Interviewer: The target is a response regulator receiver domain-containing protein from Bacteroidota.

Target sequence: MEQCILIYEDDRDLLELCKIILTGPGRTIKTFNRCENIISDVERFHPDLILMDLWIPEIGGKKAIELVKEDKSNDHIAVILFSANAEIEQISDDIGANDFLKKPFDLMNFKKTVEKHLCN

Starting minibinder: GEYLLVIRVLVRYKNGKWVAKRGAPIVERKDTGFFIPAYAFDFDAEFDSEEELEKVAVEKAREAVKKSPRIKKVVPPEDIVVDKIEFIEQVN

The two are predicted to dock like this:
């Protein structure tokens, strides 16, 4: 019914773009420029999907997702990483993310990737 | 390749007016579709027509592009062609 997406990105302009692109009926989008409180955010908003910038300050996106996955009740949450890091695919595999997007990414691939993981 | 300015504007249609909140301009490479965000910008205005909203959105987007260091690294602002404006309706 209602889909909830959390977006973690410290680049304000990219964050606002992602929010606007994903806006639509039946979606709630919460945006964050830091990830230290991600466990509290998950408990408050019960997301279906997390978009996580790998290099977000302070603890980083990898650590943030590892914390989320320590609780098996969060295993249903789709996780998509995005980063300019050449190793993003390996990092995505290491932490068990559902997908990744390498920056700079094209807009069609961004939307397709997010929507793919919201439909299951 | 050719660089296009694509502008997405978060809007609400209320009481016969276009209420615009935020714009997200990008510079997109035509041949690949990869994009570079320019500075997002705020509106503080209602508009009587879509045409008025478009004019202001283009003006704000061009300003944002001119100020963007990451776009300047790739393409001179004068070489960027406005392609389209897409209105995204906020329903909440």
């Amino acid at each position: 019914m209602e889909q909830c997406i959390l977006i973690y990105e410290d680049d304000r302009d990219l964050l606002e773009l992602c929010k606007i692109i994903l806006t639509g009926p039946g979606r709630t989008i919460k945006t964050f420029n830091r990830c230290e409180n991600i466990i509290s955010d998950v408990e408050r908003f019960h997301p279906d999907l997390i978009l996580m910038d790998l290099w977000i300050p302070e603890i980083g996106g990898k650590k943030a997702i590892e914390l989320v996955k320590e609780d098996k009740s969060n295993d249903h949450i789709a996780v998509i990483l995005f980063s300019a890091n050449a190793e993003i695919e390996q990092i995505s595999d290491d932490i068990g993310a559902n997908d990744f997007l390498k920056k700079p990414f094209d807009l069609m691939n961004f939307k397709k990737t997010v929507e793919k993981h919201l439909c299951n | 390749g050719e660089y296009l300015l694509v502008i997405r504007v978060l809007v609400r249609y209320k009481n016969g007016k276009w209420v615009a909140k935020r714009g997200a301009p990008i510079v997109e490479r035509k041949d690949t579709g990869f994009f570079i965000p320019a500075y997002a910008f705020d509106f503080d205005a209602e508009f009587d027509s879509e045409e008025e909203l478009e004019k202001v959105a283009v003006e704000k987007a061009r300003e944002a592009v001119k100020k963007s260091p990451r776009i300047k690294k790739v393409v001179p602002p004068e070489d960027i062609v406005v392609d389209k404006i897409e209105f995204i309706e906020q329903v909440n």

All structures and binding outcomes here are computed predictions, not measurements.

If A38F went into the binder, would the complex be more or less stable?

Designer: A38 is a loop residue with no assignable contacts, since the starting design has no reliable docked position. The prediction is less stable. The variant doesn't settle either, so contacts can't explain why, and the start remains the parent.

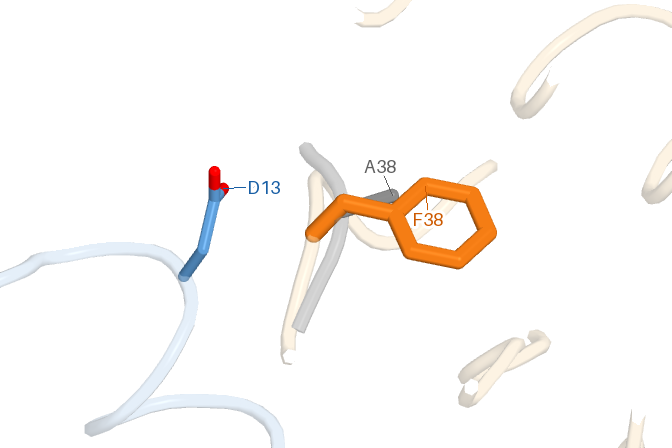
A38F near target D13, with the old side chain gray, the new one orange and the target's residues blue. Here and below, any dashes link polar atoms that lie close in one sampled model; the discussion ignores those that don't recur across predictions.

Interviewer: If the Y39P/V91P variant were made, would it lose grip?

Designer: Both are loop positions in that unsettled parent. No, its predicted grip tightens greatly, and it becomes the parent. Binder P39 now rests on target D13, and P91 on target P25. Proline restricts the backbone and may steady these loops, though neither replacement can take sole credit.

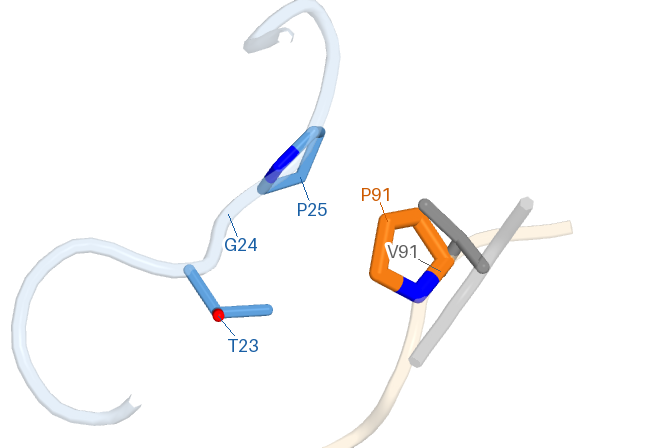
V91P beside target T23, G24 and P25.

Interviewer: Does R22I improve complementarity at the interface?

Designer: R22, on the binder's second strand, forms a salt bridge with target E16 and leans on I20. No, predicted binding is about unchanged, so the parent stays. Isoleucine still touches E16. Elsewhere, binder R8 gains target I20 and binder F34 gains F105 and D106, while P39 leaves D13. Those gains may offset the lost charge pair.

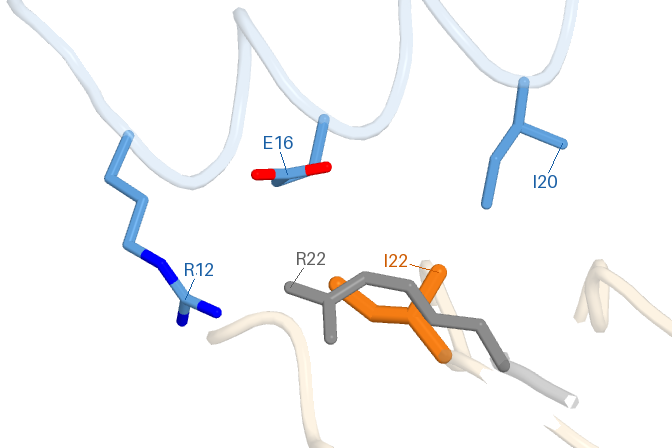
R22I with target R12, E16 and I20.

Interviewer: In what direction, if any, would P39D/V74K move binding?

Designer: P39 lies against target D13, while V74, in the binder's second helix, has no lasting target contact. Sharply downward, in the prediction, leaving no dependable binding mode. Aspartate could be repelled by D13, but the lysine may also contribute.

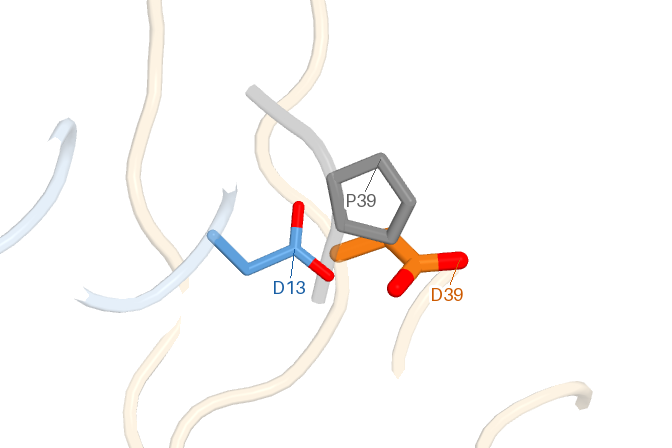
P39D near target D13.

Interviewer: Would F34V/F35Y help or hurt the interaction?

Designer: On the binder's third strand, F34 touches target P104, and F35 meets L14, L17, F105 and L107. The pair is predicted to help and is carried forward. V34 makes no consistent contact, while Y35 keeps L107 and hydrogen-bonds to the F105 backbone. That bond may anchor the strand, although tyrosine isn't tested alone.

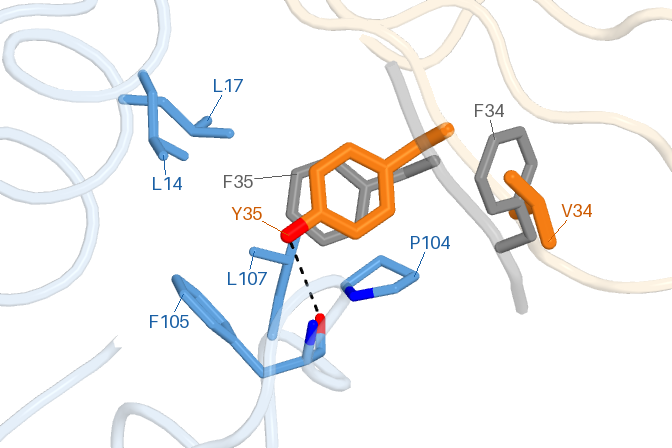
F34V/F35Y with target L14, L17, P104, F105 and L107.

Interviewer: With L10N/Y35W, would the complex be more or less stable?

Designer: L10, on the first strand, touches target T23, and Y35 holds F105 and L107. Much less stable, as modelled. N10 meets target I20, and W35 keeps the backbone bond while contacting L14, L17, F105 and L107. These contacts don't explain the drop; a polar asparagine may suit the strand poorly, or tryptophan may be too bulky.

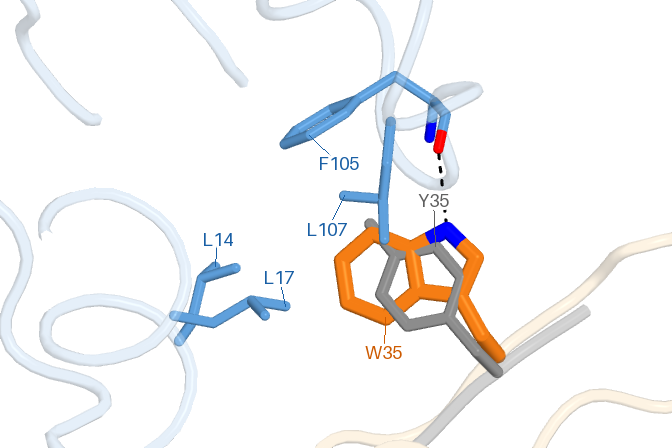
Y35W among target L14, L17, F105 and L107.

Interviewer: Would the V11H/V27I variant lose grip?

Designer: These valines, on the binder's first and second strands, don't consistently reach the target. Yes, its grip is expected to loosen. The new residues don't engage it either, so the cause may be indirect, perhaps altered packing within the binder.

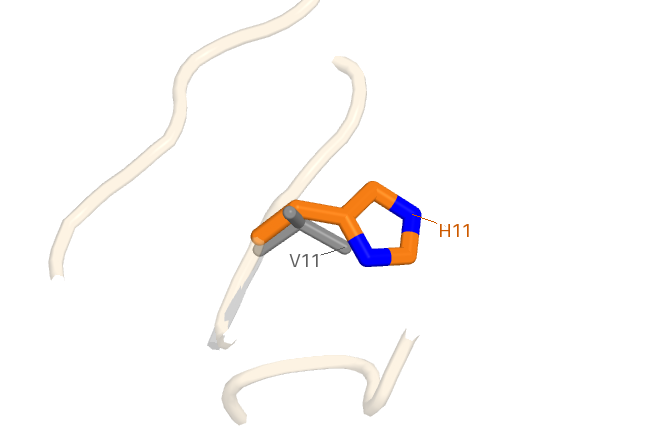
V11H, with no target residue close enough to draw.

Interviewer: Does R22N/P91A improve the fit?

Designer: R22 engages target E16 and I20, and in this parent P91 lies along target T23 and G24. No, predicted binding worsens greatly, and no clear placement survives. Asparagine lacks arginine's charge and reach, and alanine frees the loop backbone; either could matter.

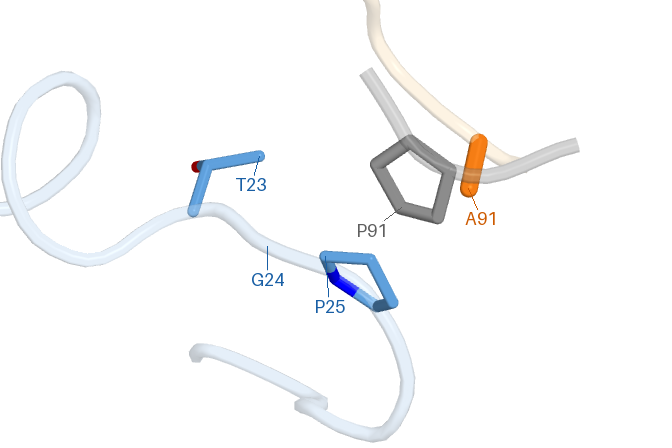
P91A beside target T23, G24 and P25.

Interviewer: Which way, if any, would A40N move binding?

Designer: A40 sits in a binder loop against target E16. Steeply downward, by the computation, with no trustworthy docking left. This lone replacement suggests there is little room for a larger, polar side chain so near the target's helix.

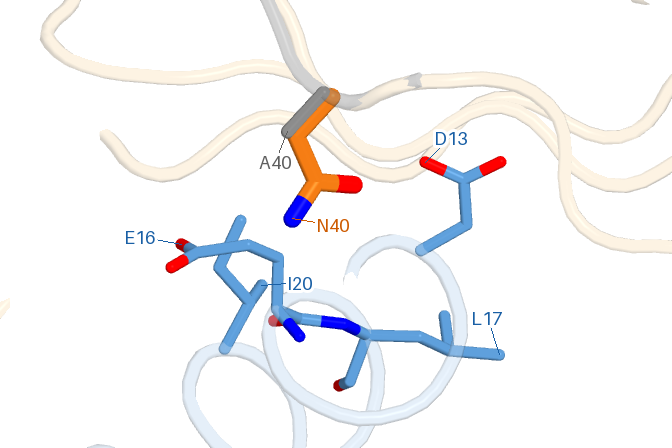
A40N laid onto the parent's pose, with target D13, E16, L17 and I20.

Interviewer: Would I26V help or hurt?

Designer: I26, on the second strand, presses against target L17. It is predicted to hurt. Valine still reaches L17, but with one carbon fewer it probably fills the space less completely.

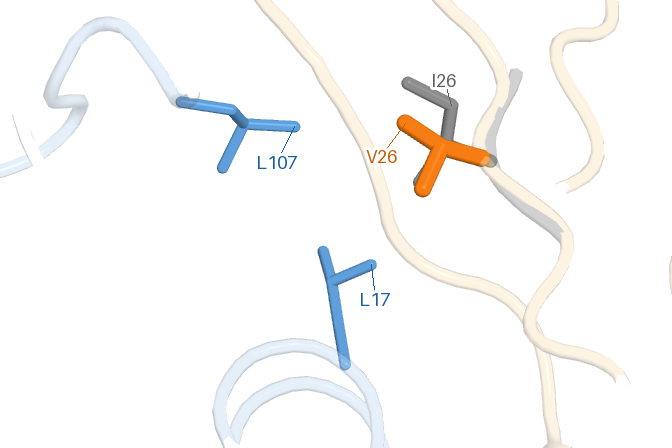
I26V facing target L17 and L107.

Interviewer: If I26A/V74P went in, would the complex be more or less stable?

Designer: I26 again starts on target L17, and V74 has no regular partner on the target. The modelled complex is far less stable. A26 only grazes L17, and Y35 loses its bond to target F105, although V34 picks up P104. Alanine probably leaves a gap and proline may disrupt the helix, but their effects can't be separated.

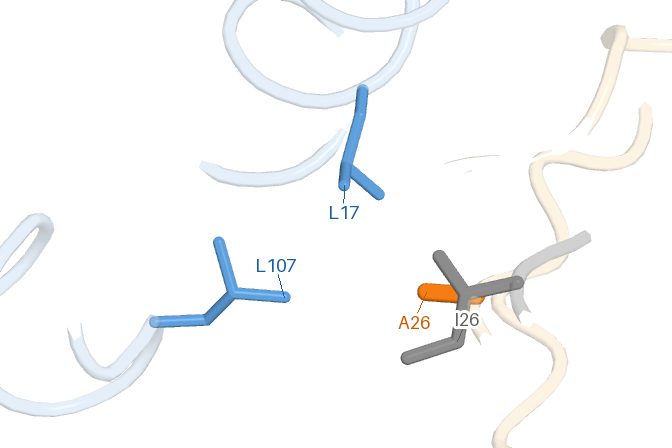
I26A facing target L17 and L107.

Interviewer: If I26L/P39S were made, would the binder lose grip?

Designer: The parent has I26 on target L17 and P39 on target D13. Yes, the predicted grip loosens. Leucine keeps L17 and serine hydrogen-bonds to D13, so both partners are retained. Leucine's different branching or a more flexible loop might account for the cost.

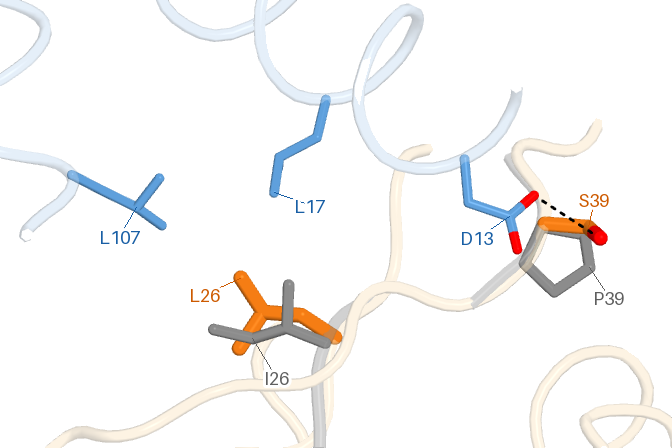
I26L/P39S with target D13, L17 and L107.

Interviewer: Does R70Y/V81T improve complementarity?

Designer: R70, in the second helix, forms salt bridges with target D11 and D13; loop residue V81 has no persistent target contact. No, computed binding is far worse, and the binder's placement becomes uncertain. Losing the positive charge beside two aspartates is a plausible cause, though V81T may share the blame.

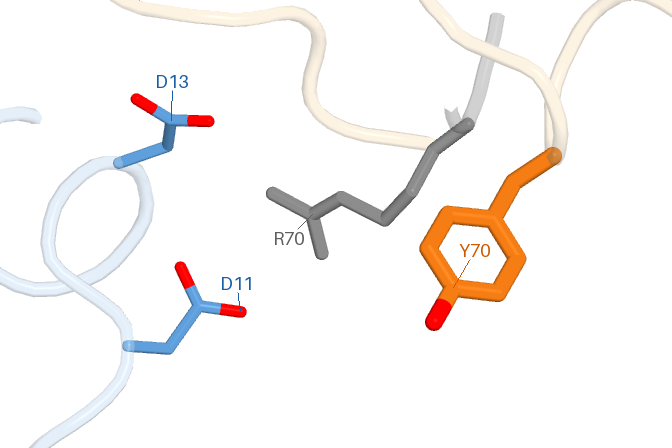
R70Y near target D11 and D13.

Interviewer: In what direction, if any, would R8Y move binding?

Designer: R8, on the first strand, touches target I21. Upward, the prediction says, and this variant becomes the parent. Y8 keeps I21 and adds L17 and L107. An aromatic ring likely suits that hydrophobic patch better than a charged side chain does.

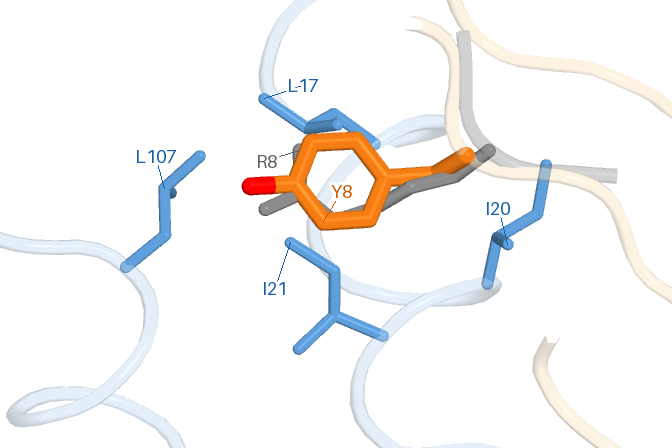
R8Y with target L17, I20, I21 and L107.

Interviewer: Would I26W help or hurt the interaction?

Designer: I26 still rests on target L17. It should hurt badly, according to the model. Tryptophan reaches both L17 and L107, binder A24 gains target I20, and Y35 leans on P104 and F105. However, Y8 loses L107 and Y35 loses its backbone bond to F105. The large ring seems to crowd its neighbours out of useful positions.

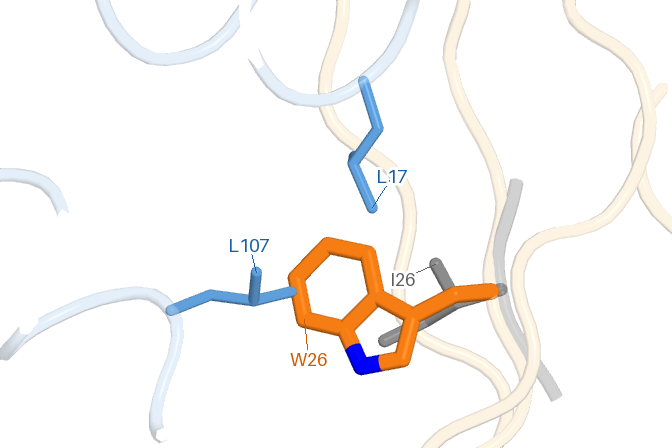
I26W facing target L17 and L107.

Interviewer: With I88R in the binder, would the complex be more or less stable?

Designer: I88, on the fifth strand, covers target I20 and I21. Less stable, as predicted. Arginine only brushes them, probably because a flexible, charged side chain is a poor match for two isoleucines.

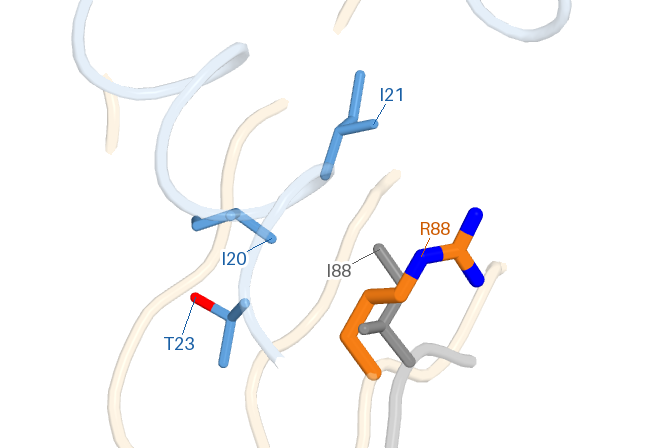
I88R beside target I20, I21 and T23.

Interviewer: Which design ranks best overall?

Designer: The one carrying R8Y/F34V/F35Y/Y39P/V91P. It is predicted to bind far better than the start, with a confidently modelled interface.

Its sequence: GEYLLVIYVLVRYKNGKWVAKRGAPIVERKDTGVYIPAPAFDFDAEFDSEEELEKVAVEKAREAVKKSPRIKKVVPPEDIVVDKIEFIEQPN

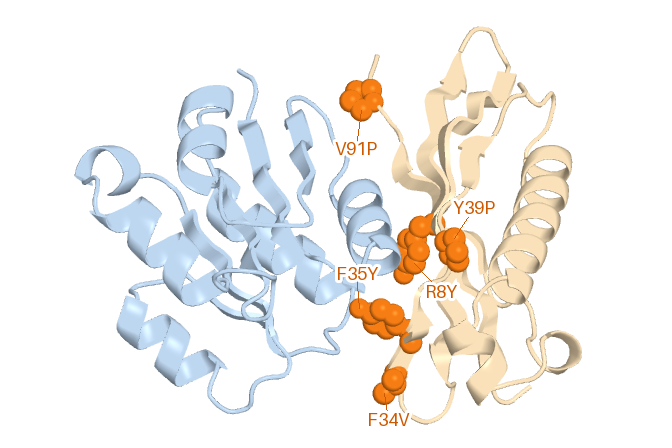
The final complex, with the target pale blue, the binder pale orange and side chains that differ from the start as orange spheres.

Interviewer: What does this target want from a binder?

Designer: The predictions favor well-fitted hydrophobic cover over target L17, I20, I21 and L107, supplied by the binder's aromatic Y8, small A24, and branched I26 and I88. Binder Y35 adds a ring against L107 and a hydrogen bond to the target's F105 backbone.

At the acidic patch, they favor a positive R70 facing target D11 and D13, with compact P37, P39 and A40 along the target's helix. Binder R22 pairs with E16, though isoleucine does about as well. Binder L10 and P91 meet the target loop from T23 to P25, and the prolines at 39 and 91 are favored as a pair.

The predictions argue against shrinking or enlarging I26, putting asparagine at 40 or placing arginine at 88. Less certainly, since those replacements come in pairs, they discourage removing the prolines at 39 and 91 or the charge at 70. Extra contacts from a bulky residue appear to be a poor trade when they displace the tyrosines at 8 and 35.